The starting design is a 78-residue minibinder that lays its β-strands against the helices and loops of segregation and condensation protein B from Clostridia.

Target sequence: MEEQQMMAVAEAILFIAGDPVPVRSIAEVLDIDVDTAERLMEKMAEAYASQHRGLQLIRINDAYQLVTRPEYGEYIRRFTGATKEQSLSRACLETLAIIAYNQPVTKADIEQLRGVKCDHAIAVLLEKNLIREVGRLDAPGKPKLYGTTELFLKSFGLSSIDDLPPLKPQQAT

Starting design: DEYDYKSYSHTRTFTIDGQNYEQIVRFRRIKPPGTKAYTNERYNETKNLNTGKTRSHLMRIYVSEDGEVSFSFEREEN

Co-folded model of the target and the binder:
């Protein structure tokens, strides 16, 4: 199968999936090794990036997803009739940052760092699917451990959790 | 130069996605006397017991006298 045809097949799969597609799954469909599939996907991503298109190909961990480009978000919101999403409160953002940089963490871990209760912030972040329960401590009560989701990575433009930059408090707002 | 200082250290274990981890967590709070400002510092060192890989993070949260918050973060991987 020629490279252009493999890219077209991969594009069709990415389009219909609607969610991130593991590179291993793409490799299986195309009957190529994972490293070759990865190079193919990165070449596709570069092609989307170099063209004036409405879509981009992003990587989230070992998976790829075809998504709209962020600069067109306002137009998309007009089309869907979606109201502007409420921004996260400062407390939610602080809690999210603590989870992102310290995961896996318990509620007690977060409260120790913040110095205040975080039940509400955790509930909001769970409802928005920015965090999830990733496991439980081997301790009395089996406290929940929280971590970030693939939606967190997508929302913050990250390919993996290892791409987190140093954080500073927001200077504007 | 007197500090209001709290310090804790724990070792704990957990399992995520079928892999076993051991983690050392150290916390300290540093509050200079005569101010409302303080720093909370959390260090963790996490070892994946199945692979032997170790990762450490240090986060500092500084809260100023006006309640303004700033973060710093350091990461190491072996």
């Amino acid at each position: 199968m020629e490279e252009q045809q493999m890219m077209a097949v991969a594009e069709a799969i990415l389009f219909i999936a609607g969610d991130p597609v593991p590179v291993r799954s793409i490799a299986e469909v195309l009957d190529i090794d994972v490293d070759t599939a990865e190079r193919l996907m990165e070449k596709m991503a570069e092609a989307y990036a170099s063209q004036h298109r409405g879509l981009q190909l992003i990587r989230i961990n070992d998976a790829y997803q075809l998504v709209t480009r962020p600069e067109y978000g306002e137009y998309i919101r007009r089309f869907t009739g979606a109201t502007k999403e409420q921004s996260l409160s400062r407390a939610c953002l602080e809690t999210l940052a603590i989870i992102a940089y310290n995961q896996p963490v318990t509620k007690a871990d977060i409260e120790q760092l913040r110095g205040v209760k975080c039940d509400h912030a955790i509930a909001v972040l769970l409802e928005k699917n920015l965090i999830r329960e990733v496991g439980r401590l081997d301790a009395p009560g089996k406290p929940k451990l929280y971590g970030t989701t693939e939606l967190f990575l997508k929302s913050f433009g990250l390919s993996s959790i290892d791409d987190l930059p140093p954080l500073k408090p927001q200077q504007a707002t | 130069d007197e500090y209001d200082y709290k310090s804790y250290s724990h070792t704990r274990t957990f399992t995520i996605d079928g892999q076993n981890y051991e983690q050392i967590v150290r916390f300290r709070r540093i509050k200079p006397p005569g101010t409302k400002a303080y720093t909370n510092e959390r260090y963790n060192e996490t070892k994946n017991l199945n692979t032997g890989k170790t990762r450490s993070h240090l986060m500092r949260i500084y809260v100023s006298e006006d309640g303004e918050v700033s973060f710093s973060f350091e990461r190491e991987e072996n």

On the binder's first strand, Arg12 forms a salt bridge with target Asp109, Thr13 pairs its backbone with target Asp138, and Phe14 and Ile16 lie against target Pro104. The middle strands cover target Ile98, Asn102, Gln112 and Leu113, and the fifth reaches target Glu94 and Tyr101. All structures and binding effects described here come from computation rather than experiment. Each mutant is compared with its parent, the best design so far, and every edit is on the binder.

If phenylalanine 14 is changed to glutamate and isoleucine 16 to valine, binding is likely to be far poorer. The mutant has no reliable pose. In the parent, Phe14 rests on target Pro104, Leu137 and Leu145, and Ile16 on Pro104 and Val134. A charge and a shorter side chain probably suit this nonpolar patch badly.

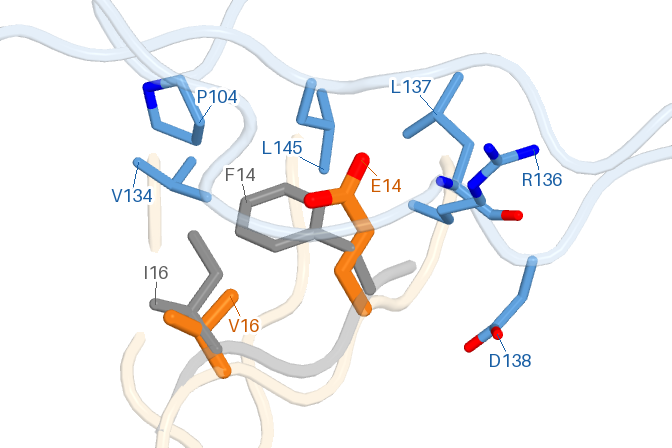
Phenylalanine 14 to glutamate and isoleucine 16 to valine, laid onto the parent's pose near target Pro104, Val134 and Leu145, with old side chains gray, new ones orange and target residues blue. These views use one predicted model apiece and draw its polar contacts as dashes; only those that persist from model to model count as bonds in the text.

Changing asparagine 40 to lysine and isoleucine 61 to methionine presumably makes the binder superior to the parent. On the third strand, Lys40 keeps a hydrogen bond to the target Leu113 backbone, adds one to the Gln112 backbone and leans on Leu113. On the fourth, Met61 retains Leu113 but leaves Ile98. Either edit could be responsible, and both are carried forward.

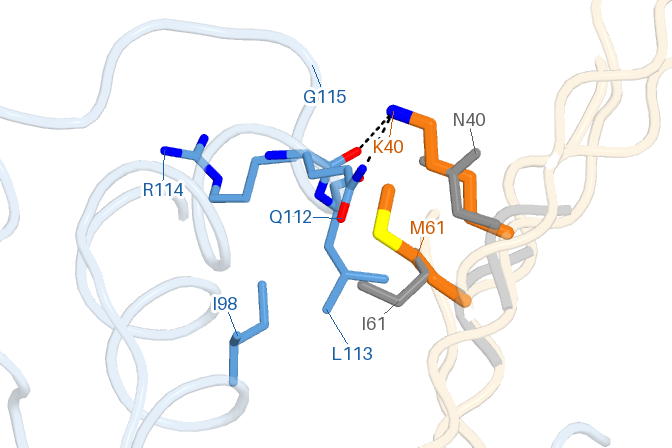
Asparagine 40 to lysine and isoleucine 61 to methionine, beside target Ile98, Gln112 and Leu113.

For arginine 12 to asparagine, phenylalanine 14 to leucine and methionine 59 to glutamine, the predicted effect on binding is strongly unfavorable. No dependable pose emerges. The edits remove the charge that pairs with target Asp109, shrink the side chain on target Pro104 and put a polar group where Met59 covers target Ile98, Tyr101 and Asn102.

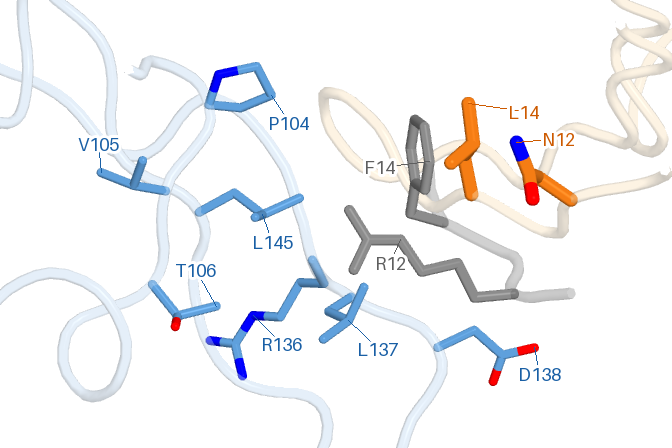
Arginine 12 to asparagine and phenylalanine 14 to leucine, near target Pro104, Leu137 and Leu145.

What arginine 12 to isoleucine and lysine 40 to asparagine produce is much weaker predicted binding. The model cannot place this mutant with confidence. Since the starting design docks with Asn40, the likelier cause is Ile12, which cannot pair with target Asp109.

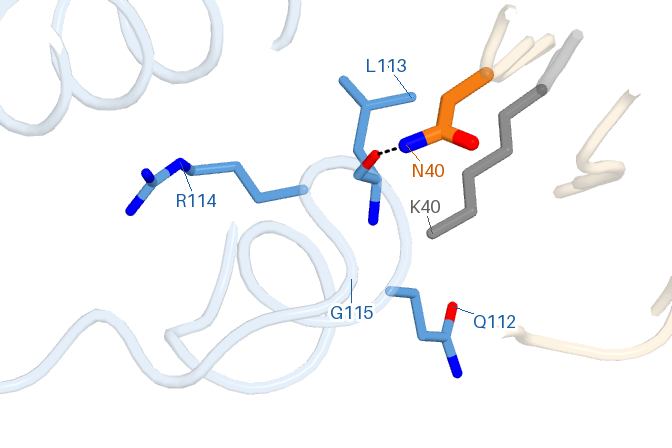
Lysine 40 to asparagine, beside target Gln112 and Leu113.

If threonine 13 becomes aspartate and methionine 59 becomes leucine, binding is likely to be poorer. Asp13 keeps the backbone pairing with target Asp138 but loses threonine's additional hydrogen bond and brings a like charge nearby. Leu59 no longer reaches target Tyr101, and binder Phe73 loses its backbone bond to target Leu167.

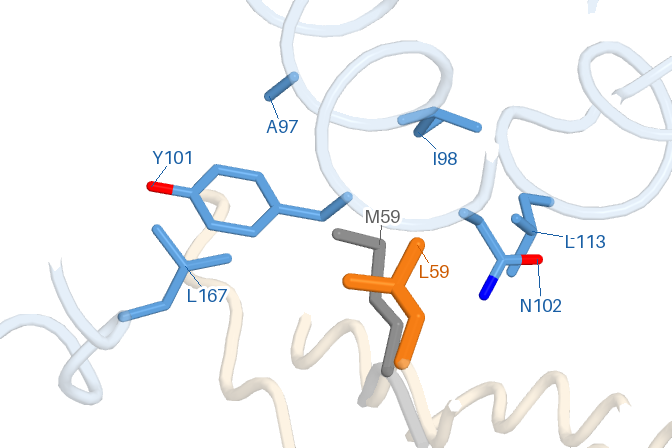
Methionine 59 to leucine, among target Ile98, Tyr101 and Asn102.

Isoleucine 16 to glycine with methionine 61 to leucine presumably leaves the binder far inferior to the parent. Leu61 still sits on target Leu113, whereas Gly16, lacking a side chain, gives up target Pro104 and only grazes Val134. That lost packing, perhaps with a floppier strand, is the more plausible cause.

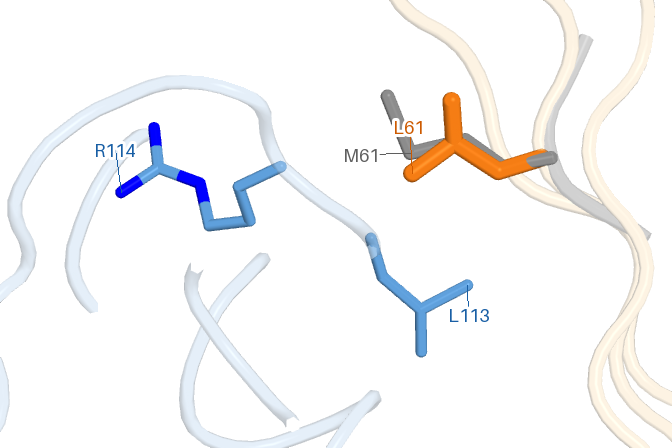
Methionine 61 to leucine, beside target Leu113 and Arg114.

The computed effect of methionine 61 to phenylalanine and arginine 75 to tyrosine is unfavorable for binding. Phe61 touches target Ile98 as well as Leu113, while Tyr75, on the fifth strand, trades a salt bridge with target Asp162 for contact with Phe156. Binder Lys40 also stops packing against target Leu113, so the larger ring may disturb its neighbors.

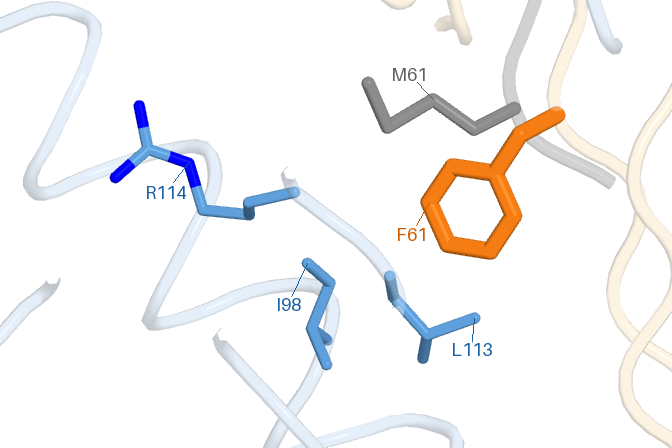
Methionine 61 to phenylalanine, near target Ile98, Leu113 and Arg114.

Proline 33 to isoleucine and methionine 61 to valine produce essentially unaltered predicted binding. Position 33 lies in a loop with no lasting target contact before or after. Val61 still meets target Leu113, suggesting that a smaller nonpolar side chain suffices there. The parent is retained.

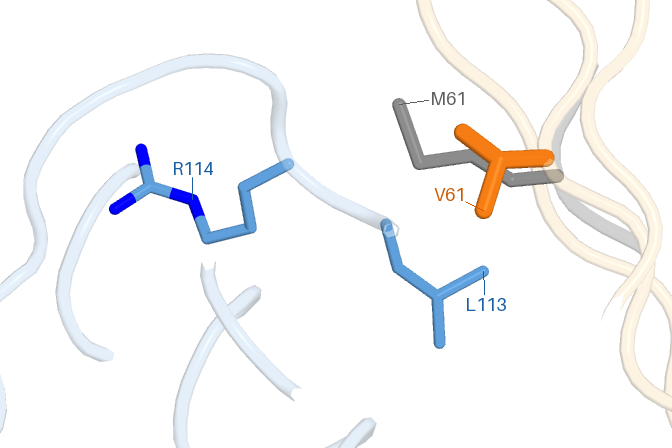
Methionine 61 to valine, beside target Leu113 and Arg114.

If lysine 40 is changed to glutamate and glutamate 68 to leucine, binding is likely to be far poorer. Glu40 loses the hydrogen bonds to the target Gln112 and Leu113 backbone, probably because a carboxylate cannot donate to carbonyl oxygens. Binder Met61 also leaves target Leu113. Leu68, at a position previously without steady contact, merely brushes target Gln170.

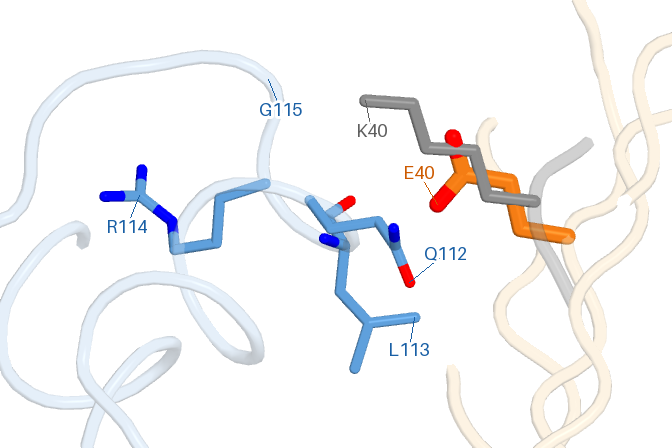
Lysine 40 to glutamate, beside target Gln112, Leu113 and Arg114.

In terms of binding, arginine 12 to serine with phenylalanine 14 to tyrosine presumably makes the mutant far inferior to the parent. Tyr14 preserves the ring's contacts with target Pro104, Leu137 and Leu145. Ser12 still touches Leu137 but forfeits the salt bridge to target Asp109. This again implicates position 12, although a cost from the tyrosine hydroxyl cannot be excluded.

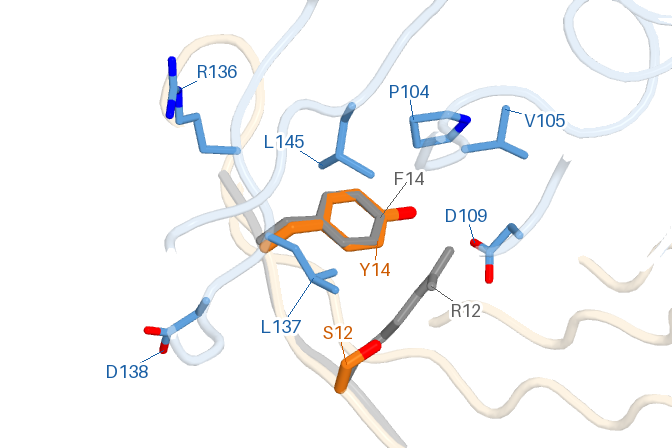
Arginine 12 to serine and phenylalanine 14 to tyrosine, near target Pro104, Asp109 and Leu137.

For isoleucine 16 to lysine, arginine 42 to leucine and serine 72 to histidine, the expected effect on binding is strongly unfavorable. No convincing pose is found. Lys16 brings a charge to the site on target Pro104 and Val134, Leu42 removes a salt bridge to target Asp109, and His72 adds bulk where serine meets target Lys168 and Pro169. Their contributions cannot be separated here.

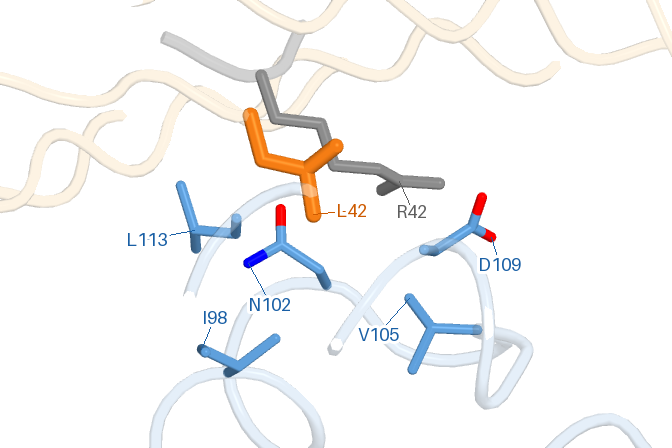
Arginine 42 to leucine, near target Asn102, Asp109 and Leu113.

What phenylalanine 14 to leucine, tyrosine 62 to phenylalanine and glutamate 68 to valine produce is much weaker modelled binding. Leu14 holds target Leu137 and Leu145 but falls short of Pro104. Phe62 loses the tyrosine's contact with target Pro169, as does binder Ser72, and Val68 only skims target Gln170 and Gln171. The interface appears to loosen at both edges.

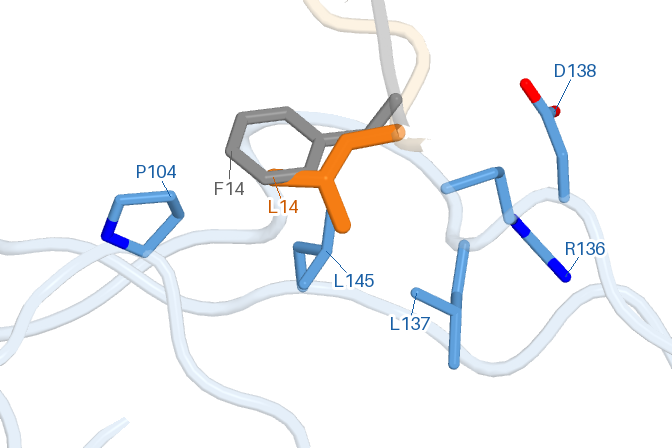
Phenylalanine 14 to leucine, near target Pro104, Leu137 and Leu145.

If isoleucine 16 becomes valine and methionine 59 becomes arginine, binding is likely to be far poorer. The pose is too uncertain to assign contacts. Val16 offers less surface to target Pro104 and Val134, and Arg59 would carry a charge into the largely nonpolar site at target Ile98 and Tyr101. Either could be costly.

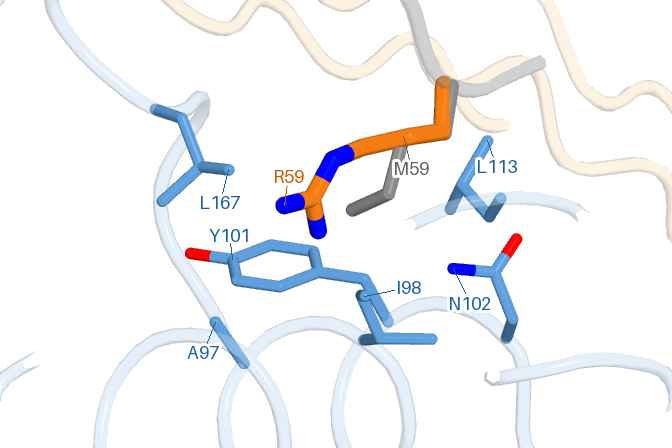
Methionine 59 to arginine, among target Ile98, Tyr101 and Asn102.

Arginine 42 to leucine with histidine 57 to asparagine presumably makes the binder superior to the parent. On the third strand, Leu42 gives up the salt bridge to target Asp109 and packs against target Asn102 and Leu113. Asn57, like the histidine, scarcely touches target Tyr101, while binder Arg75 gains a hydrogen bond to that residue's backbone. A nonpolar residue may suit position 42 because Arg12 already pairs with Asp109, and the earlier Leu42 mutant probably suffered from its other edits. Both edits are carried forward.

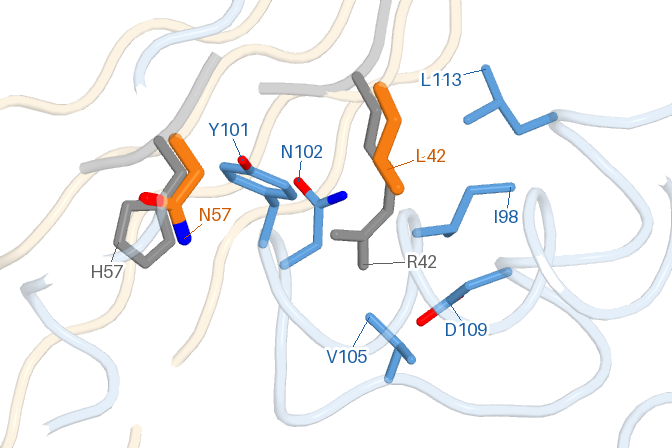
Arginine 42 to leucine and histidine 57 to asparagine, near target Tyr101, Asn102, Asp109 and Leu113.

The predicted effect of phenylalanine 14 to histidine and serine 70 to alanine is unfavorable for binding. His14 keeps target Leu137 and Leu145 but, like leucine, misses Pro104. Ala70 settles against target Gln170, which serine only grazes, yet this apparently does not offset the smaller, more polar ring.

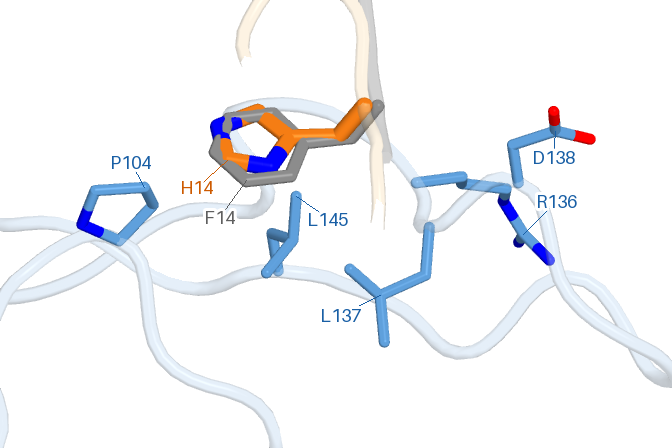
Phenylalanine 14 to histidine, near target Pro104, Leu137 and Leu145.

Valine 69 to tyrosine, serine 72 to valine and phenylalanine 73 to leucine, all on the fifth strand, produce much weaker predicted binding. Tyr69 gains a hydrogen bond to target Glu94, and Val72 stays on target Pro169. Leu73 keeps target Tyr101 but loses both packing and backbone pairing with Leu167, which may unseat the strand.

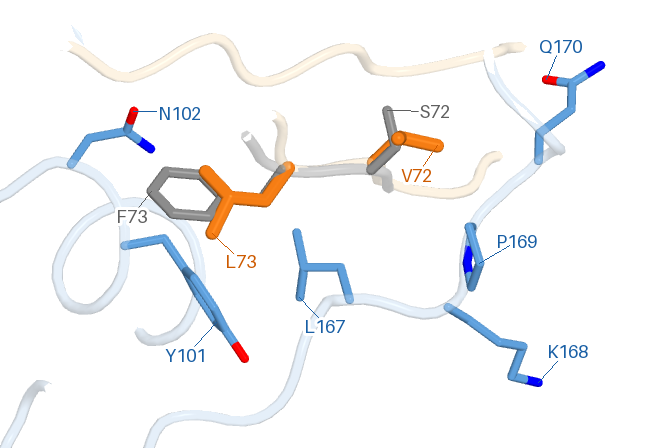
Serine 72 to valine and phenylalanine 73 to leucine, near target Tyr101, Leu167 and Pro169.

If phenylalanine 27 is changed to tyrosine, lysine 40 to asparagine and asparagine 44 to leucine, binding is likely to be better. On the second strand, Tyr27 keeps the ring's packing on target Asp109 and Gln112 and adds a hydrogen bond to Asp109. Asn40 bonds to the backbone of target Leu113 instead of Gln112, and Leu44 rests on target Asn102, which the asparagine hardly reaches. The hydroxyl and the extra packing may both help. All three edits are carried forward.

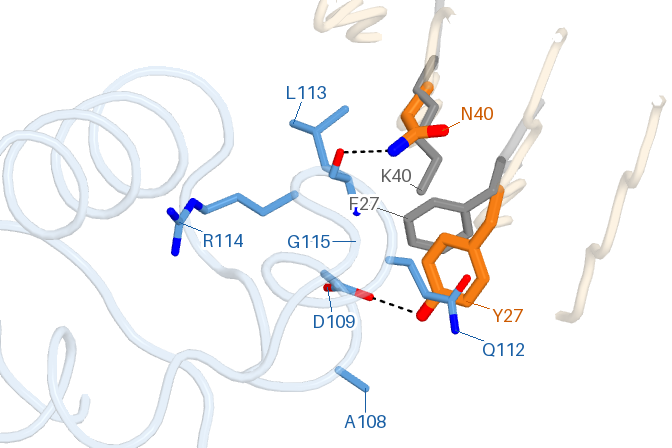
Phenylalanine 27 to tyrosine and lysine 40 to asparagine, near target Asp109, Gln112 and Leu113.

Arginine 12 to aspartate, threonine 13 to alanine and glutamate 41 to glutamine presumably leave the binder far inferior to the parent. Asp12 turns the salt bridge with target Asp109 into a meeting of like charges, the most plausible cause. Ala13 keeps only the backbone pairing with target Asp138, and position 41 stays marginal to target Leu113.

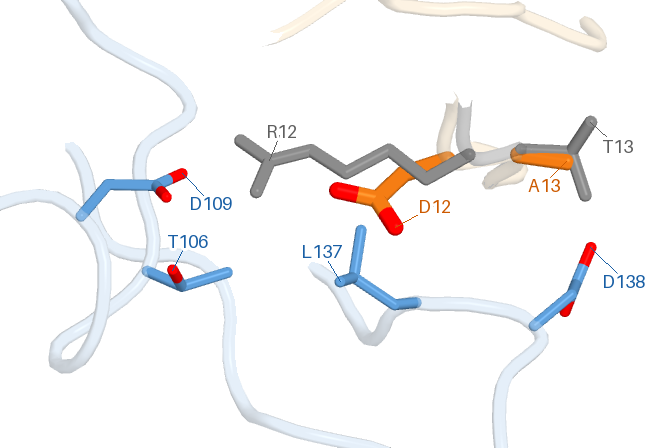
Arginine 12 to aspartate and threonine 13 to alanine, near target Asp109, Leu137 and Asp138.

The best design overall is therefore the mutant that introduces Tyr27 and Leu44 and restores Asn40, while inheriting Leu42, Asn57 and Met61. Its interface is modelled with confidence, and it is predicted to bind far better than the starting design.

Final design: DEYDYKSYSHTRTFTIDGQNYEQIVRYRRIKPPGTKAYTNELYLETKNLNTGKTRSNLMRMYVSEDGEVSFSFEREEN

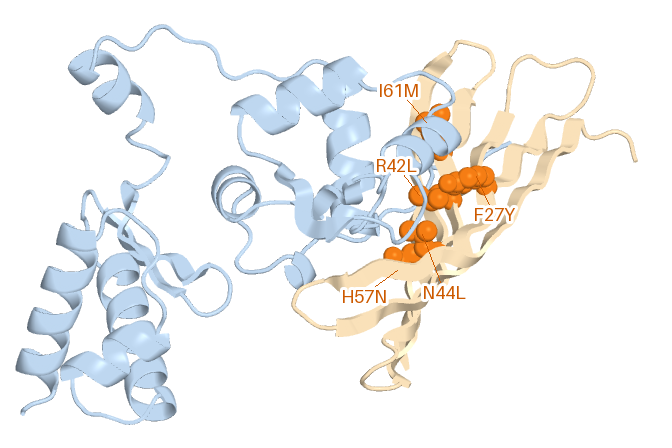
The final complex, with the target pale blue, the binder pale orange and side chains that differ from the start as orange spheres.

Because the edits come in groups, preferences at single positions are inferences. The predictions favor an intact first strand: Arg12 against target Asp109, Thr13 bonded to target Asp138, and Phe14 and Ile16 on the nonpolar patch around target Pro104. Every mutant altering one of these positions fares worse.

Across the middle, they favor Tyr27 donating a hydrogen bond to target Asp109, and a donor such as asparagine or lysine at binder position 40 for the backbone around target Leu113. Nonpolar side chains are favored over target Ile98, Asn102 and Leu113: leucine at binder positions 42 and 44, methionine at 59, and methionine or valine at 61. On the fifth strand, they favor Phe73 against target Tyr101 and Leu167, with Arg75 bonding to the Tyr101 backbone. They disfavor acidic residues at binder positions 12, 13 and 40, charged or smaller ones at 14 and 16, and polar ones at 59.